Student: The target is a viral DNA (cytosine-5-)-methyltransferase, or possibly one domain of it, and the binder is an 85-residue minibinder.

Target sequence: MKILDLYSGLGGASEAFVEAGHDVVRIDNNPALCDVPHTRIADSSFAYNFIAHEKFDLIWASPPCLEFSNGFHAPKPTAVREGRDFTPDINDLTKAMNIIAWLEPKYWIIENVVGAIKDFEPYLGEPNQIIGSFVLWGKFPQLIVPRDWVHTKTSQDPGSNDPLRSNKRAKIPIEISTATMKAISTPTLGDYL

Starting design: GKYLKLFQEVADEAKGLSPMEFLNKMEKAFIEQGSENEEVQEDAGMVILERFKEMKVTPKEMDELFKDKPKLQIAFPKGFRASSR

In silico complex, binder last:
């Protein structure tokens, strides 16, 4: 299979596909990610230059979640406590949707946090699936994770200067990547119509 | 749906125009039909997608074209989701 991973971070969403020997392209604009395998450092709008002739089985996009987060120190709850207006920047979502619309993948997934549901609703409607704190919209068969699976977030120092802090906090767990690979590898009724 | 012919006619009248001029004409018709109506959003989005493919408008150009058109930016993904069936 051929997989495009937009806003790929540390590559969690596509890791099961890499391990299984599938063709994976990862795109992120953070230069600190240059050593993550299969990663091209670019803005998502320029990803077209690398992939325009390619047909993808899956496009996964995890737009940055910070402005949508309900975490106590995140920008949105902070603005509410301080009596300020806050409008999250939706551009990373709309860039991903423009790429998906142009490339017409067989399957696509947009992932974000619970706090993004209301902000994404005008564009994507209701979520298709929610797995723990991971909210999924798109065109994909329902993902099946292990029955007793519980995601344990990586502990992070709030005062850290780590340029990858947000990426480590947001890393898609291998169980979700594996469930995605299993779901899209199974033929559907639509495949025979 | 029921608005496809209307938006197709607008797109046909805009043949030979630039992508921005085409999108301005589509926006005008979209607002007149009711930009908050989901079926109008889907049908406008589908016609815009088809025309942009014919014009070879890239995702980067789409980002620039939609910058000042937030209502069409909402409609375009809905058109794609509807057209996938």
């Amino acid at each position: 299979m051929k997989i495009l991973d937009l806003y790929s971070g540390l590559g969690g969403a596509s890791e099961a596909f890499v391990e299984a020997g599938h063709d994976v392209v990862r795109i992120d604009n953070n230069p600190a990610l240059c050593d993550v395998p299969h990663t091209r450092i670019a803005d998502s709008s320029f990803a077209y230059n690398f992939i325009a002739h390619e047909k993808f089985d899956l496009i996964w996009a995890s737009p940055p979640c910070l402005e949508f987060s309900n975490g106590f120190h995140a920008p949105k709850p902070t603005a509410v406590r301080e009596g300020r207006d806050f409008t999250p920047d939706i551009n990373d979502l709309t860039k991903a949707m423009n790429i998906i619309a142009w490339l017409e993948p067989k399957y696509w997934i947009i992932e974000n946090v619970v706090g993004a549901i209301k902000d994404f609703e005008p564009y994507l409607g209701e979520p298709n699936q929610i797995i723990g704190s991971f909210v999924l919209w798109g065109k994909f068969p329902q993902l099946i994770v292990p029955r007793d699976w519980v995601h344990t977030k990586t502990s992070q120092d709030p005062g850290s200067n780590d340029p990858l802090r947000s990426n480590k906090r947001a890393k898609i767990p291998i169980e979700i990547s594996t469930a995605t690979m299993k779901a899209i590898s199974t033929p559907t009724l639509g495949d025979y119509l | 749906g029921k608005y496809l012919k209307l938006f197709q006619e607008v797109a046909d009248e805009a043949k030979g125009l630039s992508p921005m001029e085409f999108l301005n004409k589509m926006e005008k018709a979209f607002i007149e039909q009711g930009s908050e109506n989901e079926e109008v959003q889907e049908d406008a989005g589908m016609v815009i997608l088809e025309r942009f493919k014919e014009m070879k408008v890239t995702p980067k150009e789409m980002d620039e074209l939609f910058k000042d058109k937030p209502k069409l930016q909402i409609a375009f993904p809905k058109g794609f989701r509807a057209s996938s069936r």

How does this design sit on the target?

Tutor: The structures and outcomes here all come from computation, not from experiment. The binder uses its third, fourth and fifth helices to cover a largely helical patch. From helix 3, Leu49 touches target Ala101, and Lys53 forms a salt bridge with target Glu104. Around the start of helix 4, Thr58, Pro59, Lys60 and Met62 lie across the target's Phe46, Tyr48, Asn98, Ile99 and Trp102, while Asp63 hydrogen-bonds to Asn98. Helix 5, from Gln73 to Arg81, runs over the target's Thr94, Ile100, Ala101, Trp108 and Pro122 to Leu124.

Student: Binder Phe66, in helix 4, only grazes target Asn98. What does Phe66→Ile do?

Tutor: It ranks far worse, and no reliable binding mode emerges. So light a contact hardly explains that. The ring may support the binder's own core, and isoleucine is smaller and branched near the backbone, which suits a helix less well.

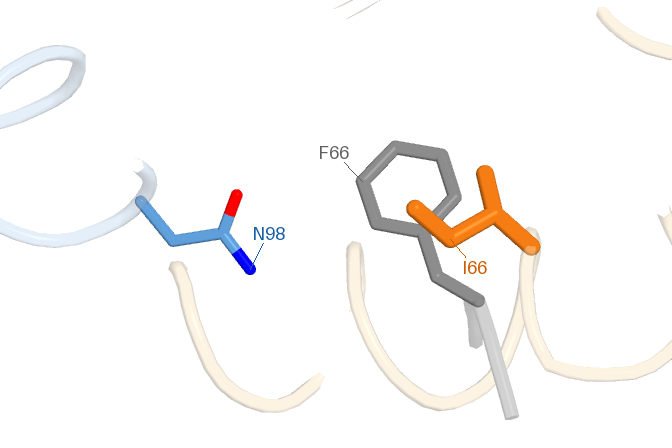
Phe66→Ile beside target Asn98, with the old side chain in gray, the new one in orange and target residues in blue. Only one of the repeated predictions is pictured each time, with dashes for its possible hydrogen bonds; only those that persist from model to model count as bonds in the text.

Student: What about Phe66→Val, at the same spot by Asn98?

Tutor: That too is predicted to weaken binding greatly, with no dependable placement on the target. Both replacements are small and branched, so lost bulk and poorer helix formation remain equally plausible causes.

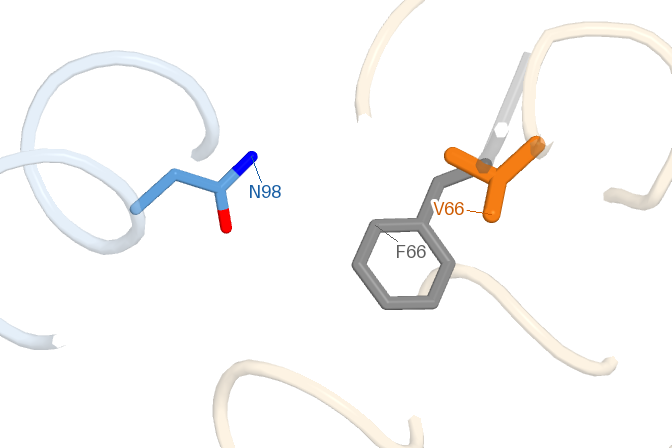
Phe66→Val, shown with target Asn98.

Student: Binder Phe52, in helix 3, has no lasting contact with the target. How does Phe52→Leu fare?

Tutor: It ranks about level with the parent. Leucine makes no regular contact either, though binder Met62 loses touch with target Trp102. Another sizeable hydrophobic residue seems adequate here, but the parent keeps phenylalanine.

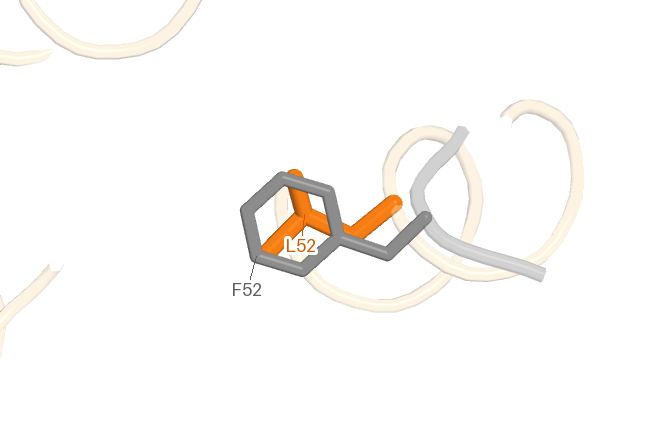
Phe52→Leu, with no target residue near enough to draw.

Student: In helix 5, binder Phe76 rests on target Ala101. What happens with Phe76→Tyr?

Tutor: The mutant ranks worse. Tyrosine lies against target Asn98 and hydrogen-bonds to it, but the Ala101 contact is gone. The new bond probably fails to repay the cost of taking a hydroxyl out of water and giving up a nonpolar contact.

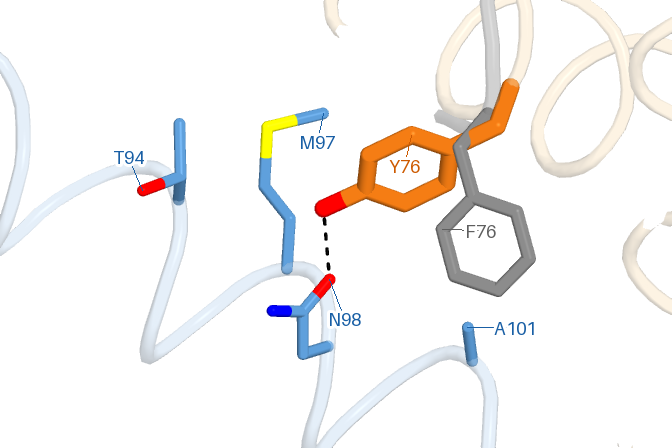
Phe76→Tyr among target Thr94, Met97, Asn98 and Ala101.

Student: Binder Met62, in helix 4, lies against target Asn98 and Trp102. And Met62→Gln?

Tutor: Predicted binding is much weaker, and the complex has no trustworthy arrangement. Glutamine is similar in length, but its polar amide is likely a poor substitute for methionine's greasy, flexible end against a tryptophan ring.

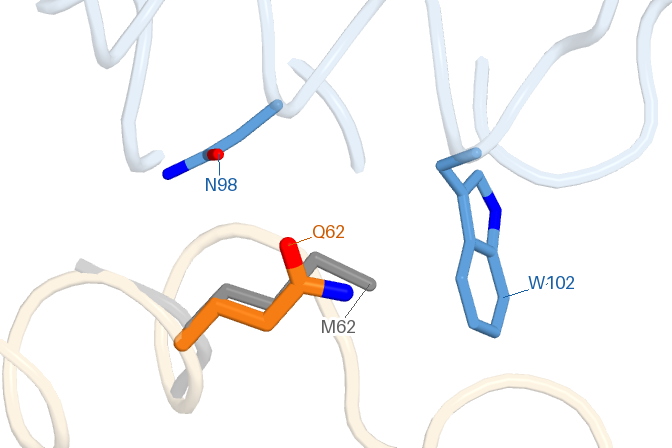
Met62→Gln next to target Asn98 and Trp102.

Student: Its neighbor Asp63 hydrogen-bonds to target Asn98. How does Asp63→Glu compare?

Tutor: It ranks worse than the parent. Glutamate hydrogen-bonds to target Ser45 instead and touches Lys95, while binder Met62 loses its Trp102 contact. The charge is unchanged, so the extra length is the likely problem, carrying the carboxylate away from Asn98.

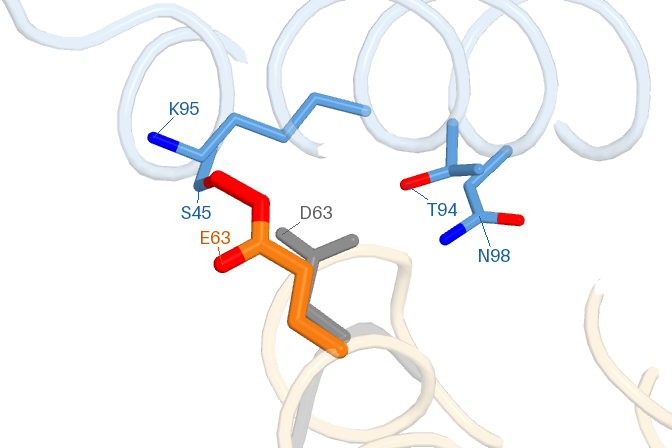
Asp63→Glu with target Ser45, Thr94, Lys95 and Asn98.

Student: Binder Lys25 is in helix 2 and makes no consistent target contact. What does Lys25→Leu do?

Tutor: It is predicted to strengthen binding, and this mutant becomes the parent. Leucine also stays clear of the target, so the contacts offer no explanation. It may improve packing within the binder and steady the helices that form the interface.

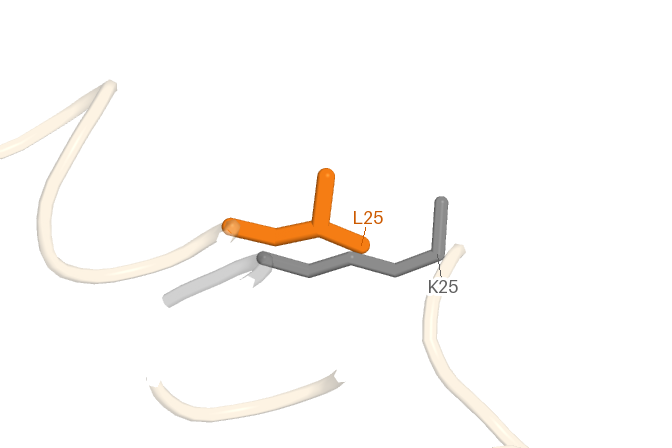
Lys25→Leu, with no target residue close enough to appear.

Student: In this parent, Phe80 of helix 5 nestles among the target's Met97, Ile100, Ala101 and Trp108. What about Phe80→Tyr?

Tutor: It ranks far worse, and the binder finds no convincing position. Those surroundings are largely nonpolar, and they probably offer neither room nor a good partner for a hydroxyl at the ring's tip.

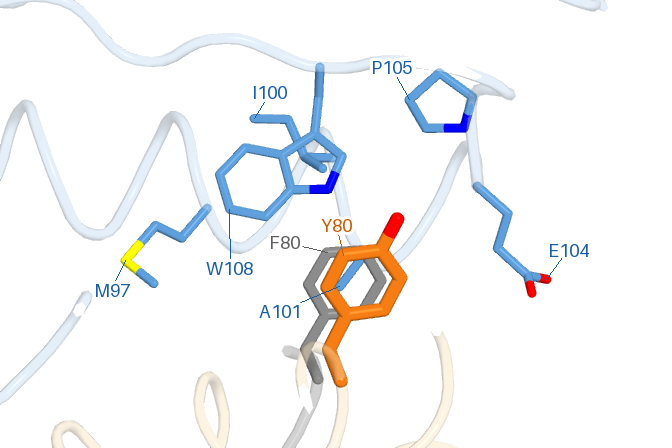
Phe80→Tyr amid target Met97, Ile100, Ala101, Glu104, Pro105 and Trp108.

Student: Binder Lys53, in helix 3, has that salt bridge to target Glu104. How does Lys53→Arg turn out?

Tutor: The mutation is predicted to weaken binding sharply, leaving the docking uncertain. Positive charge alone is evidently not enough. Arginine's broad, flat end may not fit where lysine's compact amine does, though without a reliable structure that is a guess.

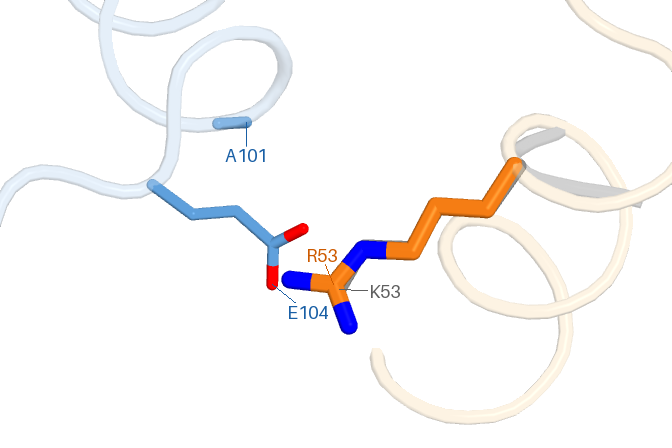
Lys53→Arg, laid onto the parent's pose, near target Ala101 and Glu104.

Student: Binder Glu61 is in helix 4, without a stable contact on the target. What comes of Glu61→Arg?

Tutor: This one ranks worse. Arginine gains no lasting contact, so the interface doesn't show why. Reversing the charge might disturb the binder's own electrostatics, since acidic residues tend to stabilize the first turn of a helix.

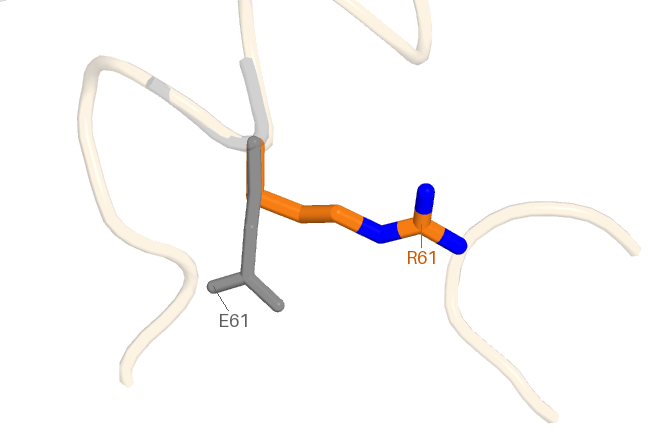
Glu61→Arg, with no target residue within drawing range.

Student: Binder Pro59, at the start of that helix, fits against target Tyr48, Asn98, Ile99 and Trp102. What does Pro59→Leu give?

Tutor: A far worse ranking, with no credible bound arrangement. Proline's compact ring probably matches the space between those aromatic side chains, and it is well suited to starting a helix. Leucine is hydrophobic too, but it projects farther and loses that backbone constraint.

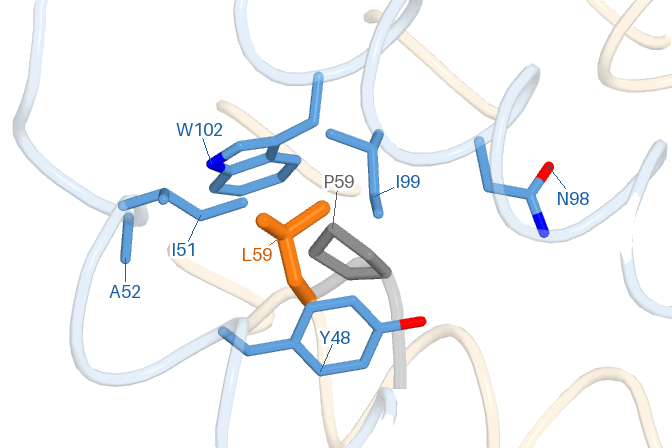
Pro59→Leu surrounded by target Tyr48, Ile51, Ala52, Asn98, Ile99 and Trp102.

Student: Binder Arg81, in helix 5, touches target Trp108 and Leu124, and hydrogen-bonds to Asn128 and the Leu124 backbone. What about Arg81→Ile?

Tutor: It is predicted to strengthen binding greatly and is carried forward alongside Leu25. Isoleucine keeps the Trp108 and Leu124 contacts without either hydrogen bond, and binder Lys78 no longer touches target Pro122. The patch seems to reward nonpolar packing, which isoleucine supplies without the cost of pulling a charge away from water.

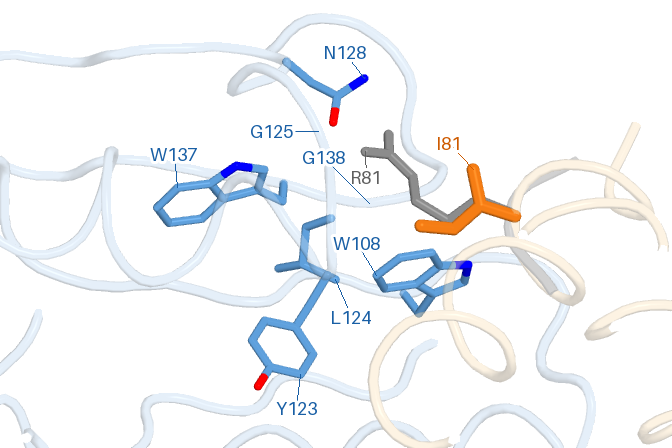
Arg81→Ile with target Trp108, Tyr123, Leu124, Gly125, Asn128, Trp137 and Gly138.

Student: With Ile81 next door, binder Phe80 still contacts target Met97, Ile100, Ala101 and Trp108. How does Phe80→Tyr do in this parent?

Tutor: Again it ranks far worse. Tyrosine keeps Ile100 and Ala101 but trades Met97 and Trp108 for Glu104. Elsewhere, binder Leu49 and Lys53 gain contacts with target Ala101 and Trp102 respectively, and Lys78 hydrogen-bonds to the target's Pro122 backbone. Meanwhile binder Pro59 loses target Ile99, Met62 loses Asn98, and Ile74 loses Pro122. The hydroxyl seems to displace the ring and shift the whole interface, which would fit the result in both parents.

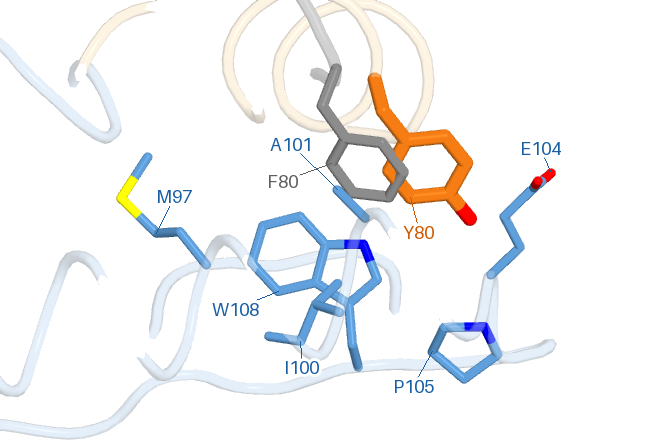
Phe80→Tyr in the Ile81 parent, with target Met97, Ile100, Ala101, Glu104, Pro105 and Trp108.

Student: Binder Pro77, within helix 5, leans on target Met97 and Tyr123. What is the effect of Pro77→Val?

Tutor: The mutant ranks better and takes over as parent. Valine touches the same residues. Binder Gln73 gains a contact with target Thr94 and a hydrogen bond to Asn98, while binder Thr58 loses target Tyr48 and Phe76 loses a contact with Asn98. Valine restores the backbone NH that proline lacks, so the helix may settle more comfortably while staying nonpolar here.

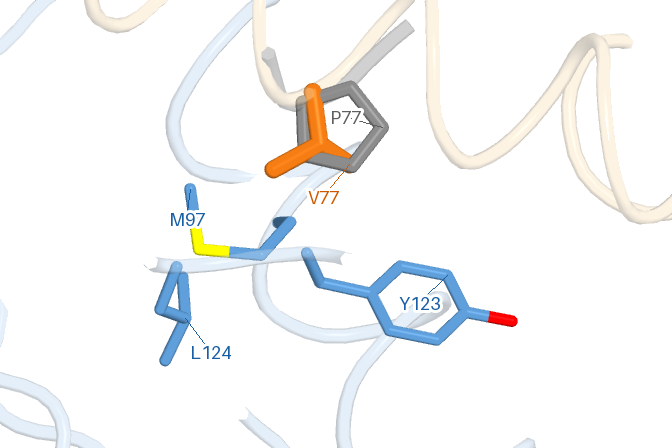
Pro77→Val beside target Met97, Tyr123 and Leu124.

Student: Binder Lys60, in helix 4, lies along target Phe46 and Tyr48. And Lys60→Ile?

Tutor: Predicted binding is essentially unchanged, so lysine stays. Isoleucine keeps both contacts and adds target Ser45, to which binder Asp63 now also hydrogen-bonds. Lysine's carbon chain probably already provides the packing these rings can use.

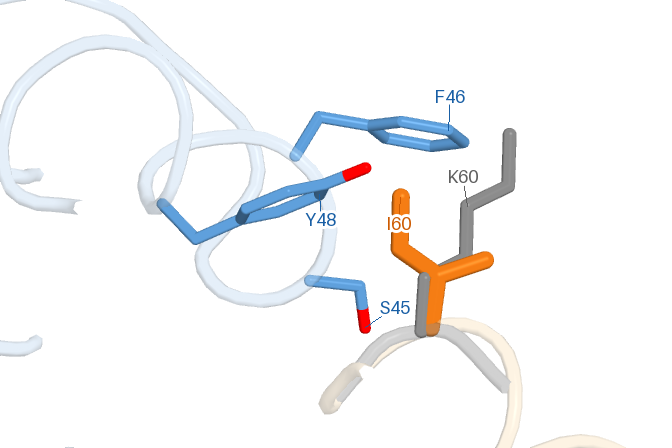
Lys60→Ile against target Ser45, Phe46 and Tyr48.

Student: Which design comes out best overall?

Tutor: The one carrying Lys25→Leu, Arg81→Ile and Pro77→Val. It ranks far better than the starting design, and its interface is predicted with confidence.

Final design: GKYLKLFQEVADEAKGLSPMEFLNLMEKAFIEQGSENEEVQEDAGMVILERFKEMKVTPKEMDELFKDKPKLQIAFVKGFIASSR

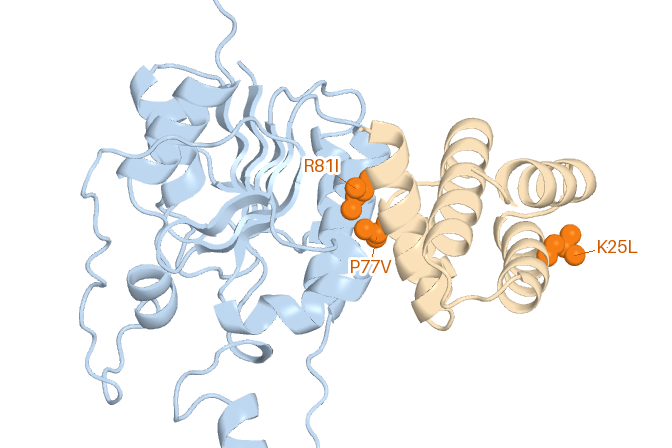
The whole final complex, with the target in pale blue, the binder in pale orange and side chains that differ from the start as orange spheres.

Student: So what does this target want from a binder?

Tutor: The predictions favor a nonpolar face on helix 5: Phe80 among the target's Met97, Ile100, Ala101 and Trp108, Ile81 on Trp108 and Leu124, Val77 on Met97 and Tyr123, and Phe76 on Ala101. Binder Ile74 also covers target Pro122 and Tyr123, though no mutant tests it. On helix 4, they favor compact Pro59 and hydrophobic Met62 against target Trp102, while position 60 accepts lysine or isoleucine.

The favored polar contacts depend on shape as well as charge: Lys53 to target Glu104, and short Asp63 to target Asn98, which binder Gln73 also reaches. At positions with little or no target contact, the predictions prefer Leu25, Glu61 and Phe66.

They argue against hydroxyls on the rings at binder positions 76 and 80, an amide at 62, bulkier replacements at 53, 59 and 63, small branched residues at 66, and arginine at 61 or 81. In these models, an added hydrogen bond does not make up for lost nonpolar fit.